Side-chain preferences of a minibinder at a strand edge of transaldolase

The target is a transaldolase, possibly a single domain of it: MADLSKVSSAAAFYISRVDVTIDKKLEQIGTPEALELRGMAAVAQAVLAYQLYQKMFSGPRWEHLERRGAKKQRLMWASTNVKNPAYPDTSYVESLIGPDTISTMPSQAFQAFMDHGVLSRTIDANVSEAQGIYDAIERLGIDWNAVGSQLEHEVLDSFTKSFDNVLQCLQKKAKSSEFISQ

The starting design is a minibinder of 66 residues: SDRYDYVIHQKDGTEIEFAVIKNDDGEPEVVLDYENFGKLTDDSLDLLEDAMKAVPKGEEADVTRN

In silico complex, binder last:
Amino acid sequence: MADLSKVSSAAAFYISRVDVTIDKKLEQIGTPEALELRGMAAVAQAVLAYQLYQKMFSGPRWEHLERRGAKKQRLMWASTNVKNPAYPDTSYVESLIGPDTISTMPSQAFQAFMDHGVLSRTIDANVSEAQGIYDAIERLGIDWNAVGSQLEHEVLDSFTKSFDNVLQCLQKKAKSSEFISQ
Amino acid sequence: SDRYDYVIHQKDGTEIEFAVIKNDDGEPEVVLDYENFGKLTDDSLDLLEDAMKAVPKGEEADVTRN
């Protein structure tokens, strides 16, 4: 039986880049509601991406692969320096901590976290709040399809490619076992 | 190499695994998964910082100290 424990991957998500883009759109709208949402898009989207990840790596098909030794894809948070001085300098690290995640921390983010960060499981603590933020941004007329669709496509494509890679590995190992035994 | 793997051996016998990579600007970034994130102490954070400082200079950090 093929051992899938050596097949693994990570999907990388850029974090601060989302806020830079969405904040510009919120400032163009300029209403009090829009301005209050600044700094919230990147974390909200990452929280929702984690929910999608949990859905994709569950159910009978995944459980079959896992019994054969497949490892879950992990989510890597990249671009975690907070660029806007109005935002908490630890927010892109400490808001995204949880199982199956990997934090990358450039020097500024790491030093900020080391000095005053809080280590807590945050990635799935406030999912309904993240959904509310996402919906509020969309209700303001921001074209999430221009920004969030690209990020959502990248997330889905990465997860789909990871499933395909595991299946291809299983197929190759099965063919090799039949050839060798014959 | 653009990736340096480290192990911190803590006094209580626990081990923390992390990596340091160089980004596109040549600056170091700590790579830490959830399981190892939960093992951090103030002392281990200092060692991670030492490892980050060593990588841009081409030095290997000794993070096996107790």
């Amino acid at each position: 039986m093929a051992d899938l424990s050596k097949v693994s991957s990570a999907a990388a998500f850029y974090i601060s880049r989302v806020d830079v883009t969405i904040d510009k759109k919120l400032e163009q709208i300029g209403t009090p509601e829009a301005l209050e949402l600044r700094g919230m898009a990147a974390v909200a989207q990452a929280v929702l991406a984690y929910q999608l990840y949990q859905k994709m790596f569950s159910g009978p098909r995944w459980e079959h692969l896992e019994r054969r030794g497949a490892k879950k894809q992990r989510l890597m948070w990249a671009s975690t320096n907070v660029k806007n001085p109005a935002y908490p300098d630890t927010s892109y690290v400490e808001s995204l901590i949880g199982p199956d995640t990997i934090s990358t921390m450039p020097s500024q983010a790491f030093q900020a976290f080391m000095d005053h960060g809080v280590l807590s499981r945050t990635i799935d603590a406030n999912v309904s709040e993240a959904q509310g933020i996402y919906d509020a941004i969309e209700r303001l007329g921001i074209d999430w399809n221009a920004v969030g669709s690209q990020l959502e496509h990248e997330v889905l494509d990465s997860f789909t490619k990871s499933f395909d890679n595991v299946l291809q590995c299983l197929q190759k190992k099965a063919k090799s076992s039949e050839f060798i035994s014959q | 190499s653009d990736r340096y793997d480290y192990v911190i051996h803590q006094k209580d016998g626990t081990e923390i695994e992390f990596a340091v990579i160089k980004n596109d600007d040549g600056e170091p970034e700590v790579v830490l998964d959830y399981e190892n994130f939960g093992k951090l102490t103030d002392d281990s954070l200092d060692l991670l910082e030492d490892a980050m400082k060593a990588v841009p200079k081409g030095e290997e950090a000794d993070v096996t100290r107790n």

The site centres on a target strand running from Thr101 to Met105. The binder's third strand pairs with it through backbone hydrogen bonds, from Val30 to target Met105 and from Leu32 to target Ser103. Beside the strand, the target offers a hydrophobic surface that includes Val93, Ile97, Phe110, Phe113, Met114 and Leu119, and the binder's two helices rest against it. Target Arg74 supplies a nearby positive charge.

All structures, and all verdicts on whether binding strengthens, weakens or holds, are computed rather than measured. Each mutant is made from and compared with the current lead, the best design so far, which at first is the starting design.

1. Phe37Val and Met52Trp alter both binder helices. Phe37, in the first, contacts target Val93, Ile97, Ser103, Met105, Phe113 and Leu119, while Met52, in the second, lies against target Ser107 and Phe110. When these edits enter the binder, predicted affinity falls, and neither is kept. The binder shifts, and Val37 only grazes Ile97 and Leu119, whereas Trp52 retains the methionine's partners. Valine is probably too small for the space the ring fills, although the two edits are not tested separately.

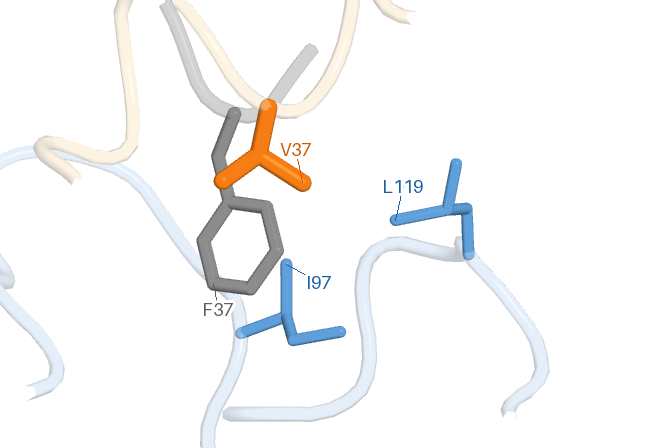
Phe37Val is shown with the old binder laid onto the new pose, the old side chain in gray, the new in orange, and target Ile97 and Leu119 in blue. Throughout, dashed lines are the polar contacts of just the one model drawn; the description keeps to bonds found in a majority of the models.

2. Asp33His replaces a residue of the binder's third strand that forms a salt bridge with target Arg74. The mutant's modelled affinity appears about the same as that of the current lead, so Asp33 stays. His33 rests against target Arg74 and Ile102, and binder Glu35 takes up a salt bridge with the arginine, which may compensate for the one lost.

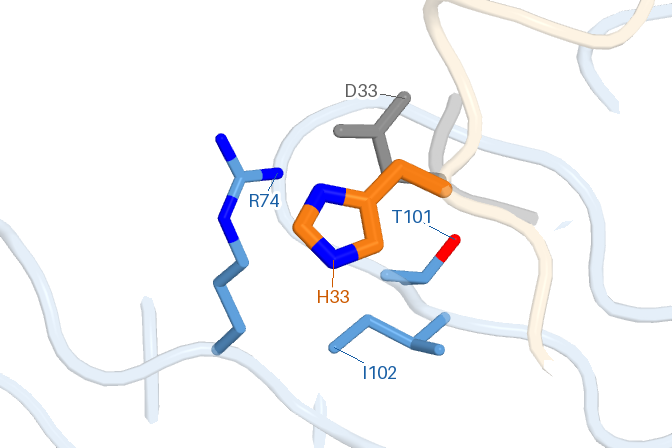
Asp33His is shown with target Arg74, Thr101 and Ile102.

3. Pro28Thr lies earlier in the same binder strand, where the proline only brushes target Met105, Pro106 and Ser107. The edit is predicted to be roughly neutral for binding and is not retained. Threonine is just as peripheral, which probably explains the tolerance. Elsewhere, binder Val31 gains contact with target Thr104, and binder Phe37 loses it with target Ile97.

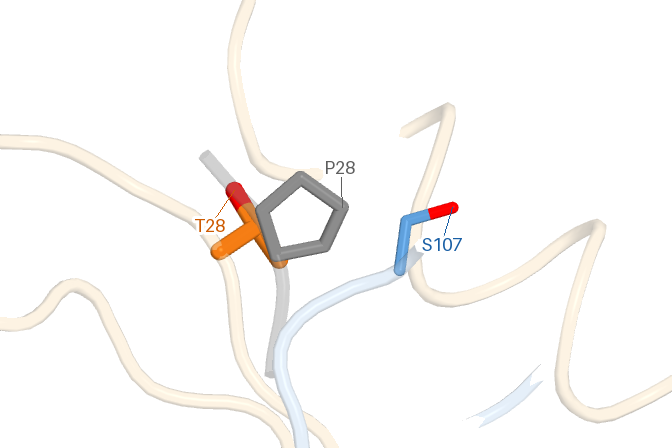
Pro28Thr is shown with target Ser107.

4. Glu29Thr and Phe37Ser change a binder strand residue lying against target Met105 and Pro106, along with the ring seated on the hydrophobic surface. With both in place, computed binding falls, and the current lead stands. Thr29 keeps the glutamate's partners and adds target Thr104, but Ser37 has only a faint contact with target Leu119. As in the first mutant, loss of hydrophobic bulk at position 37 is the likelier cause, though again it is not isolated.

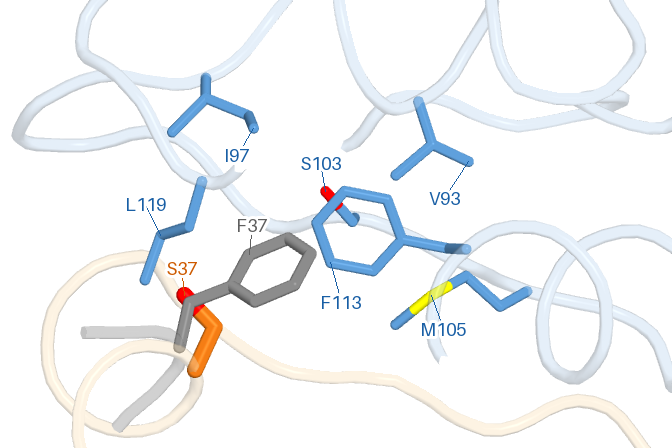
Phe37Ser is shown with target Val93, Ile97, Ser103, Met105, Phe113 and Leu119.

5. Met52His puts a polar ring where the binder's methionine meets target Ser107 and Phe110. The change is about neutral for predicted binding and is set aside. His52 keeps both contacts and forms a hydrogen bond with Ser107, while binder Phe37 loses target Val93 and Ile97. The new bond may merely offset that lost packing, or be worth little in competition with water.

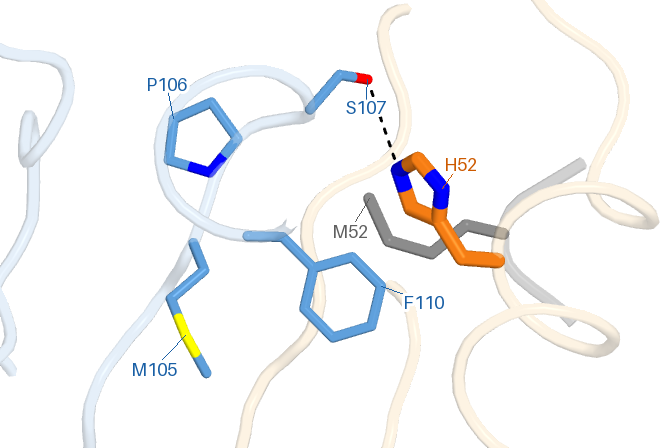
Met52His is shown with target Met105, Pro106, Ser107 and Phe110.

6. Asp46Glu lengthens an acidic residue in the binder's second helix that has no persistent contact with the target. When it is introduced, predicted affinity holds, and the current lead is unchanged. Glu46 likewise finds no lasting partner, consistent with a position outside the interface. A hydrogen bond appears between binder Glu49 and target Gln111, without evident benefit.

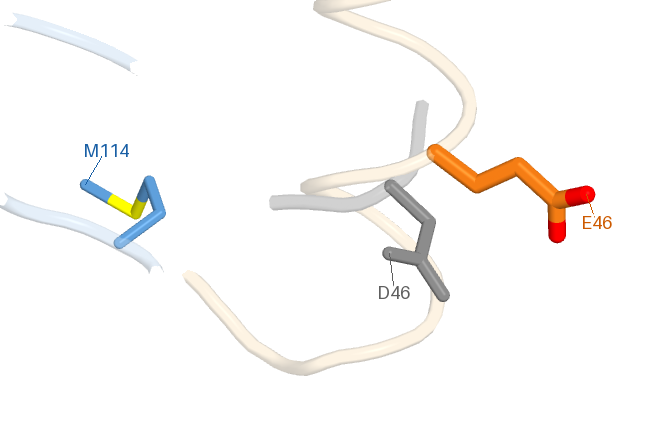
Asp46Glu is shown with target Met114.

7. Gln10Arg and Tyr34Gln come together. Gln10, in the binder's first strand, has no regular target partner. Tyr34, in its first helix, lies on target Ile97, Gly98 and Pro99 and shares a backbone hydrogen bond with target Thr101. This mutant's computed affinity appears lower than the current lead's, and both edits are dropped. In a shifted pose, Gln34 keeps the backbone bond, hydrogen-bonds to the backbone of target Leu96 and touches target Ile97, Thr101 and Ser103. Salt bridges form from binder Arg10 to target Glu178 and from binder Asp24 to target Arg17. These polar gains may fail to repay the packing lost on Gly98 and Pro99, and between binder Phe37 and Ile97, but neither edit can be blamed alone.

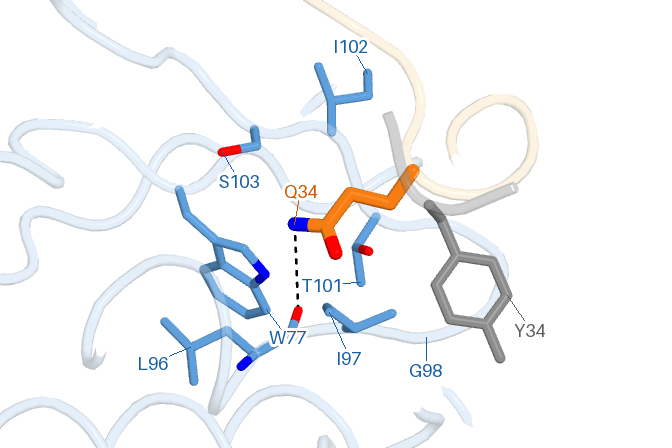
Tyr34Gln is shown with target Trp77, Leu96, Ile97, Gly98, Thr101, Ile102 and Ser103.

8. Leu32Phe enlarges the binder strand residue that pairs with the backbone of target Ser103 and leans on target Met105. Applied to this binder, it is predicted to be strongly detrimental, and Leu32 stays. Phe32 preserves both interactions, but the binder moves and its Phe37 loses target Ile97. The contacts alone do not explain so large a penalty; plausibly the rigid ring fits poorly in a space suited to leucine.

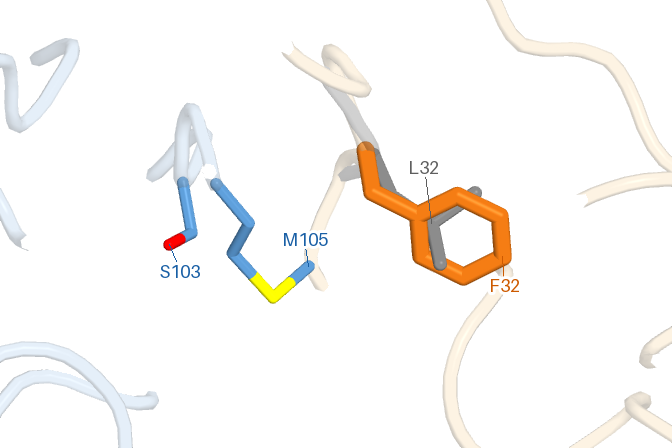
Leu32Phe is shown with target Ser103 and Met105, the old binder laid onto the new pose.

9. Leu48Ile exchanges isomers in the binder's second helix, where the leucine touches target Phe110. With isoleucine in place, predicted binding rises, and this mutant becomes the current lead. Ile48 still meets Phe110, and binder Phe37 loses target Ile97, so the contacts offer no clear explanation. Branching closer to the backbone may give a better fit against the aromatic ring.

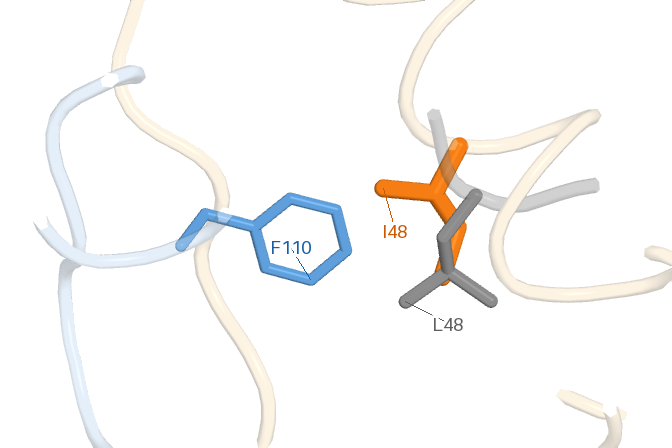
Leu48Ile is shown with target Phe110.

10. Leu32Ser and Phe37Val put smaller side chains at two binder positions that share target Met105. Leu32 also pairs with target Ser103, and Phe37 also contacts target Val93, Ser103, Phe113 and Leu119. The double change greatly hurts predicted binding and is discarded. The binder cannot be placed reliably on the target, so no new contacts can be described. Shrinking both residues probably removes too much of the interface's hydrophobic centre.

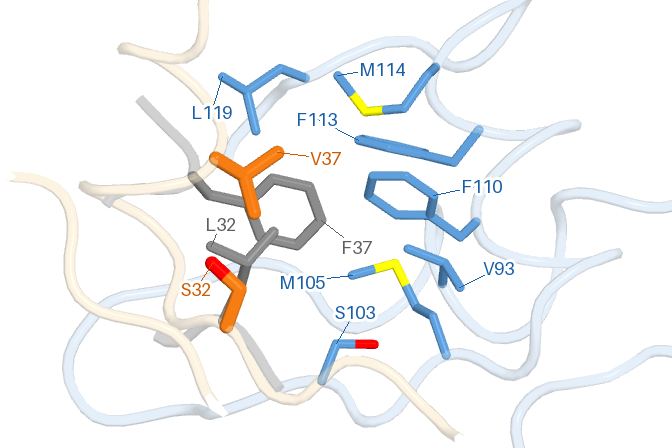
Leu32Ser and Phe37Val are shown with target Val93, Ser103, Met105, Phe110, Phe113, Met114 and Leu119.

11. Leu45Ile lies one helical turn from binder Ile48, at a leucine that now contacts target Phe110 and Met114. When it enters the binder, modelled affinity rises, and the current lead now carries both isoleucines. Ile45 keeps the same partners. Binder Leu40 gains contact with Phe110, binder Glu49 meets target Gln111, and binder Asp24 hydrogen-bonds to target Tyr14. The benefit may therefore come from a subtle resettling of the surrounding interface.

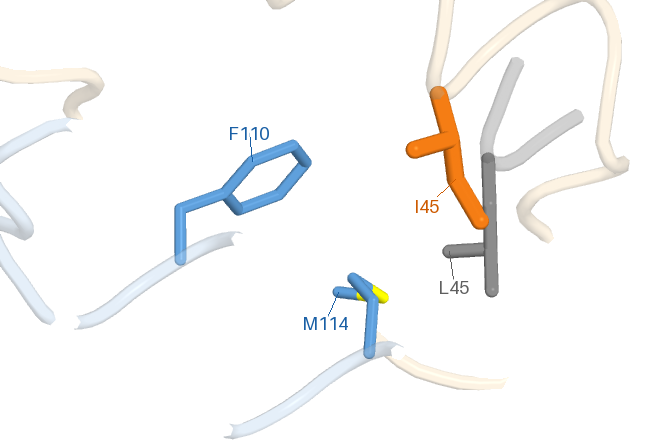
Leu45Ile is shown with target Phe110 and Met114.

12. Asp33Ile substitutes a hydrocarbon side chain for the binder's salt bridge partner of target Arg74. Predicted affinity seems much the same as the current lead's, and the edit is not carried forward. The pose shifts, and Ile33 lies against target Ile102. Together with the histidine mutant, this suggests that other contacts can stand in for the aspartate's salt bridge.

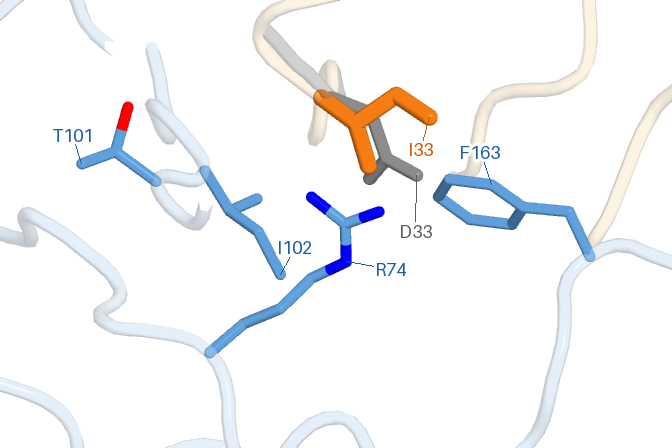
Asp33Ile is shown with target Arg74, Thr101, Ile102 and Phe163, the old binder laid onto the new pose.

13. Val31Phe and Leu32Phe place consecutive rings in the binder's third strand. Val31 lightly touches target Met76, Ile102, Ser103 and Thr104, while Leu32 engages target Ser103 and Met105. The pair is predicted to be detrimental to binding, and the current lead stands. Phe31 settles against Met76, Ile102 and Thr104, and Phe32 keeps the leucine's interactions. Binder Phe37 gains target Met114 and binder Met52 gains target Pro106, but binder Leu40 and Met52 both lose target Phe110. Given its earlier effect alone, Phe32 is the likelier cause; the contribution of Phe31 remains unresolved.

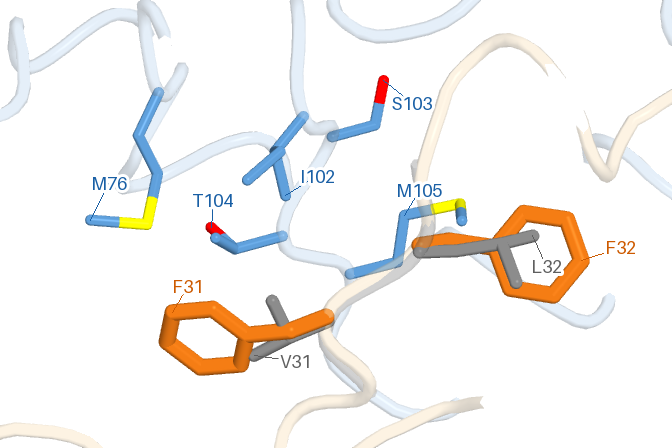
Val31Phe and Leu32Phe are shown with target Met76, Ile102, Ser103, Thr104 and Met105.

14. Tyr34Thr and Glu49Leu affect both binder helices. Tyr34 covers the target loop from Ile97 to Pro99 and bonds to the backbone of target Thr101, while Glu49 rests on target Phe110 and Gln111. With both in place, computed binding rises, and the mutant becomes the current lead. In a shifted pose, Thr34 keeps the backbone pairing and contacts target Ile97, Thr101, Ile102 and Ser103. It adds hydrogen bonds to the target backbone at Gly98 and Thr101 and to the Thr101 side chain. Leu49 retains the glutamate's partners. Binder Glu35, Phe37 and Met52 gain target Pro99, Met114 and Pro106 respectively, while binder Asp24, Phe37 and Met52 lose target Tyr14, Ser103 and Phe110. A compact, hydroxyl-bearing residue may suit the loop's backbone, and leucine may suit Phe110 better than a charged residue does, but the credit cannot be apportioned.

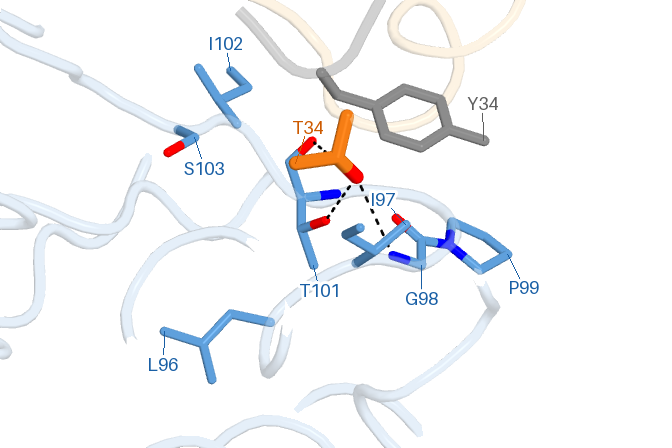
Tyr34Thr is shown with target Leu96, Ile97, Gly98, Pro99, Thr101, Ile102 and Ser103.

15. Arg3Met and Leu49Phe replace an arginine in the binder's first strand that has no stable target contact and the leucine beside target Phe110 and Gln111. The combined change is about neutral for modelled binding, and neither edit is kept. The binder shifts, with Met3 reaching target Arg74, Met76, Ile102 and Leu170, Phe49 adding target Ser107, and binder Glu35 meeting target Gly98. However, binder Asp33 loses its salt bridge, and binder Phe37 and Met52 lose target Met114 and Pro106 respectively. Gains and losses plausibly cancel.

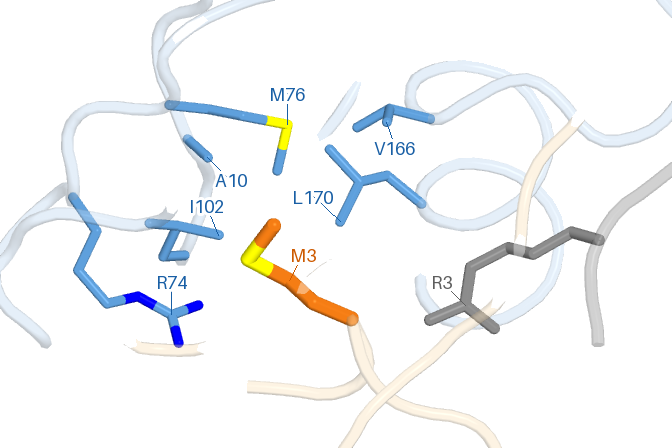
Arg3Met is shown with target Ala10, Arg74, Met76, Ile102, Val166 and Leu170, the old binder laid onto the new pose.

16. Asp24Glu extends a binder loop residue that only skims target Arg17. When it is introduced, predicted affinity holds, and Asp24 stays. Glu24 forms a salt bridge with Arg17 and a hydrogen bond with target Tyr14. The cost of ordering the longer side chain and stripping water from its charge may absorb the benefit.

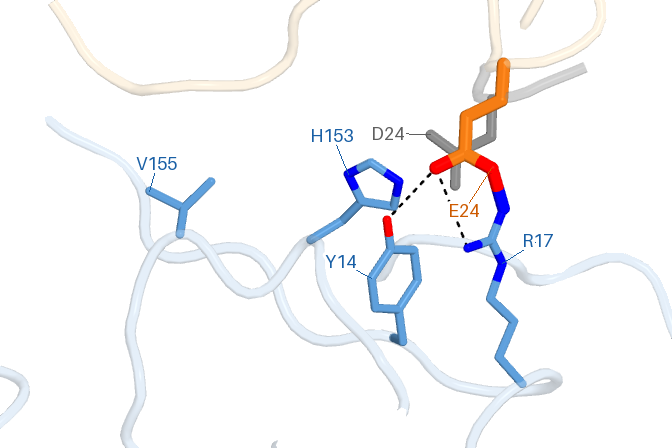
Asp24Glu is shown with target Tyr14, Arg17, His153 and Val155.

The best design overall is mutant 14, which carries Tyr34Thr, Leu45Ile, Leu48Ile and Glu49Leu. It is predicted to bind far better than the starting design, and its interface is modelled with confidence.

Its sequence is: SDRYDYVIHQKDGTEIEFAVIKNDDGEPEVVLDTENFGKLTDDSIDLILDAMKAVPKGEEADVTRN

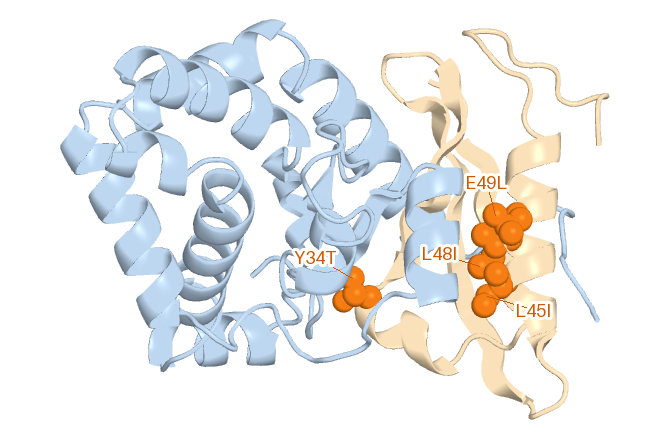
The final complex is shown with the target in pale blue, the binder in pale orange, and the side chains that differ from the start as orange spheres.

The predictions favor a binder that pairs its backbone with target Met105, Ser103 and Thr101 through positions 30, 32 and 34, and covers the adjoining surface with well-fitted hydrophobic side chains. At the centre, they prefer leucine at binder position 32 and the large ring of phenylalanine at 37. In the second helix, isoleucines at 45 and 48 each improve predicted binding beside target Phe110. Threonine at binder position 34, hydrogen-bonded to the target loop and strand, and leucine at 49 are favored as a pair.

The predictions argue against phenylalanine at binder position 32 and against the combinations that shrink Phe37, especially when Leu32 shrinks too. Gln34 paired with Arg10 also fares poorly. Binder positions 24, 28, 33, 46 and 52 each tolerate at least one substitution without gain, and added salt bridges at the margins bring no evident improvement. On this computed evidence, backbone pairing and the shape of the hydrophobic side chains deserve attention before extra peripheral contacts.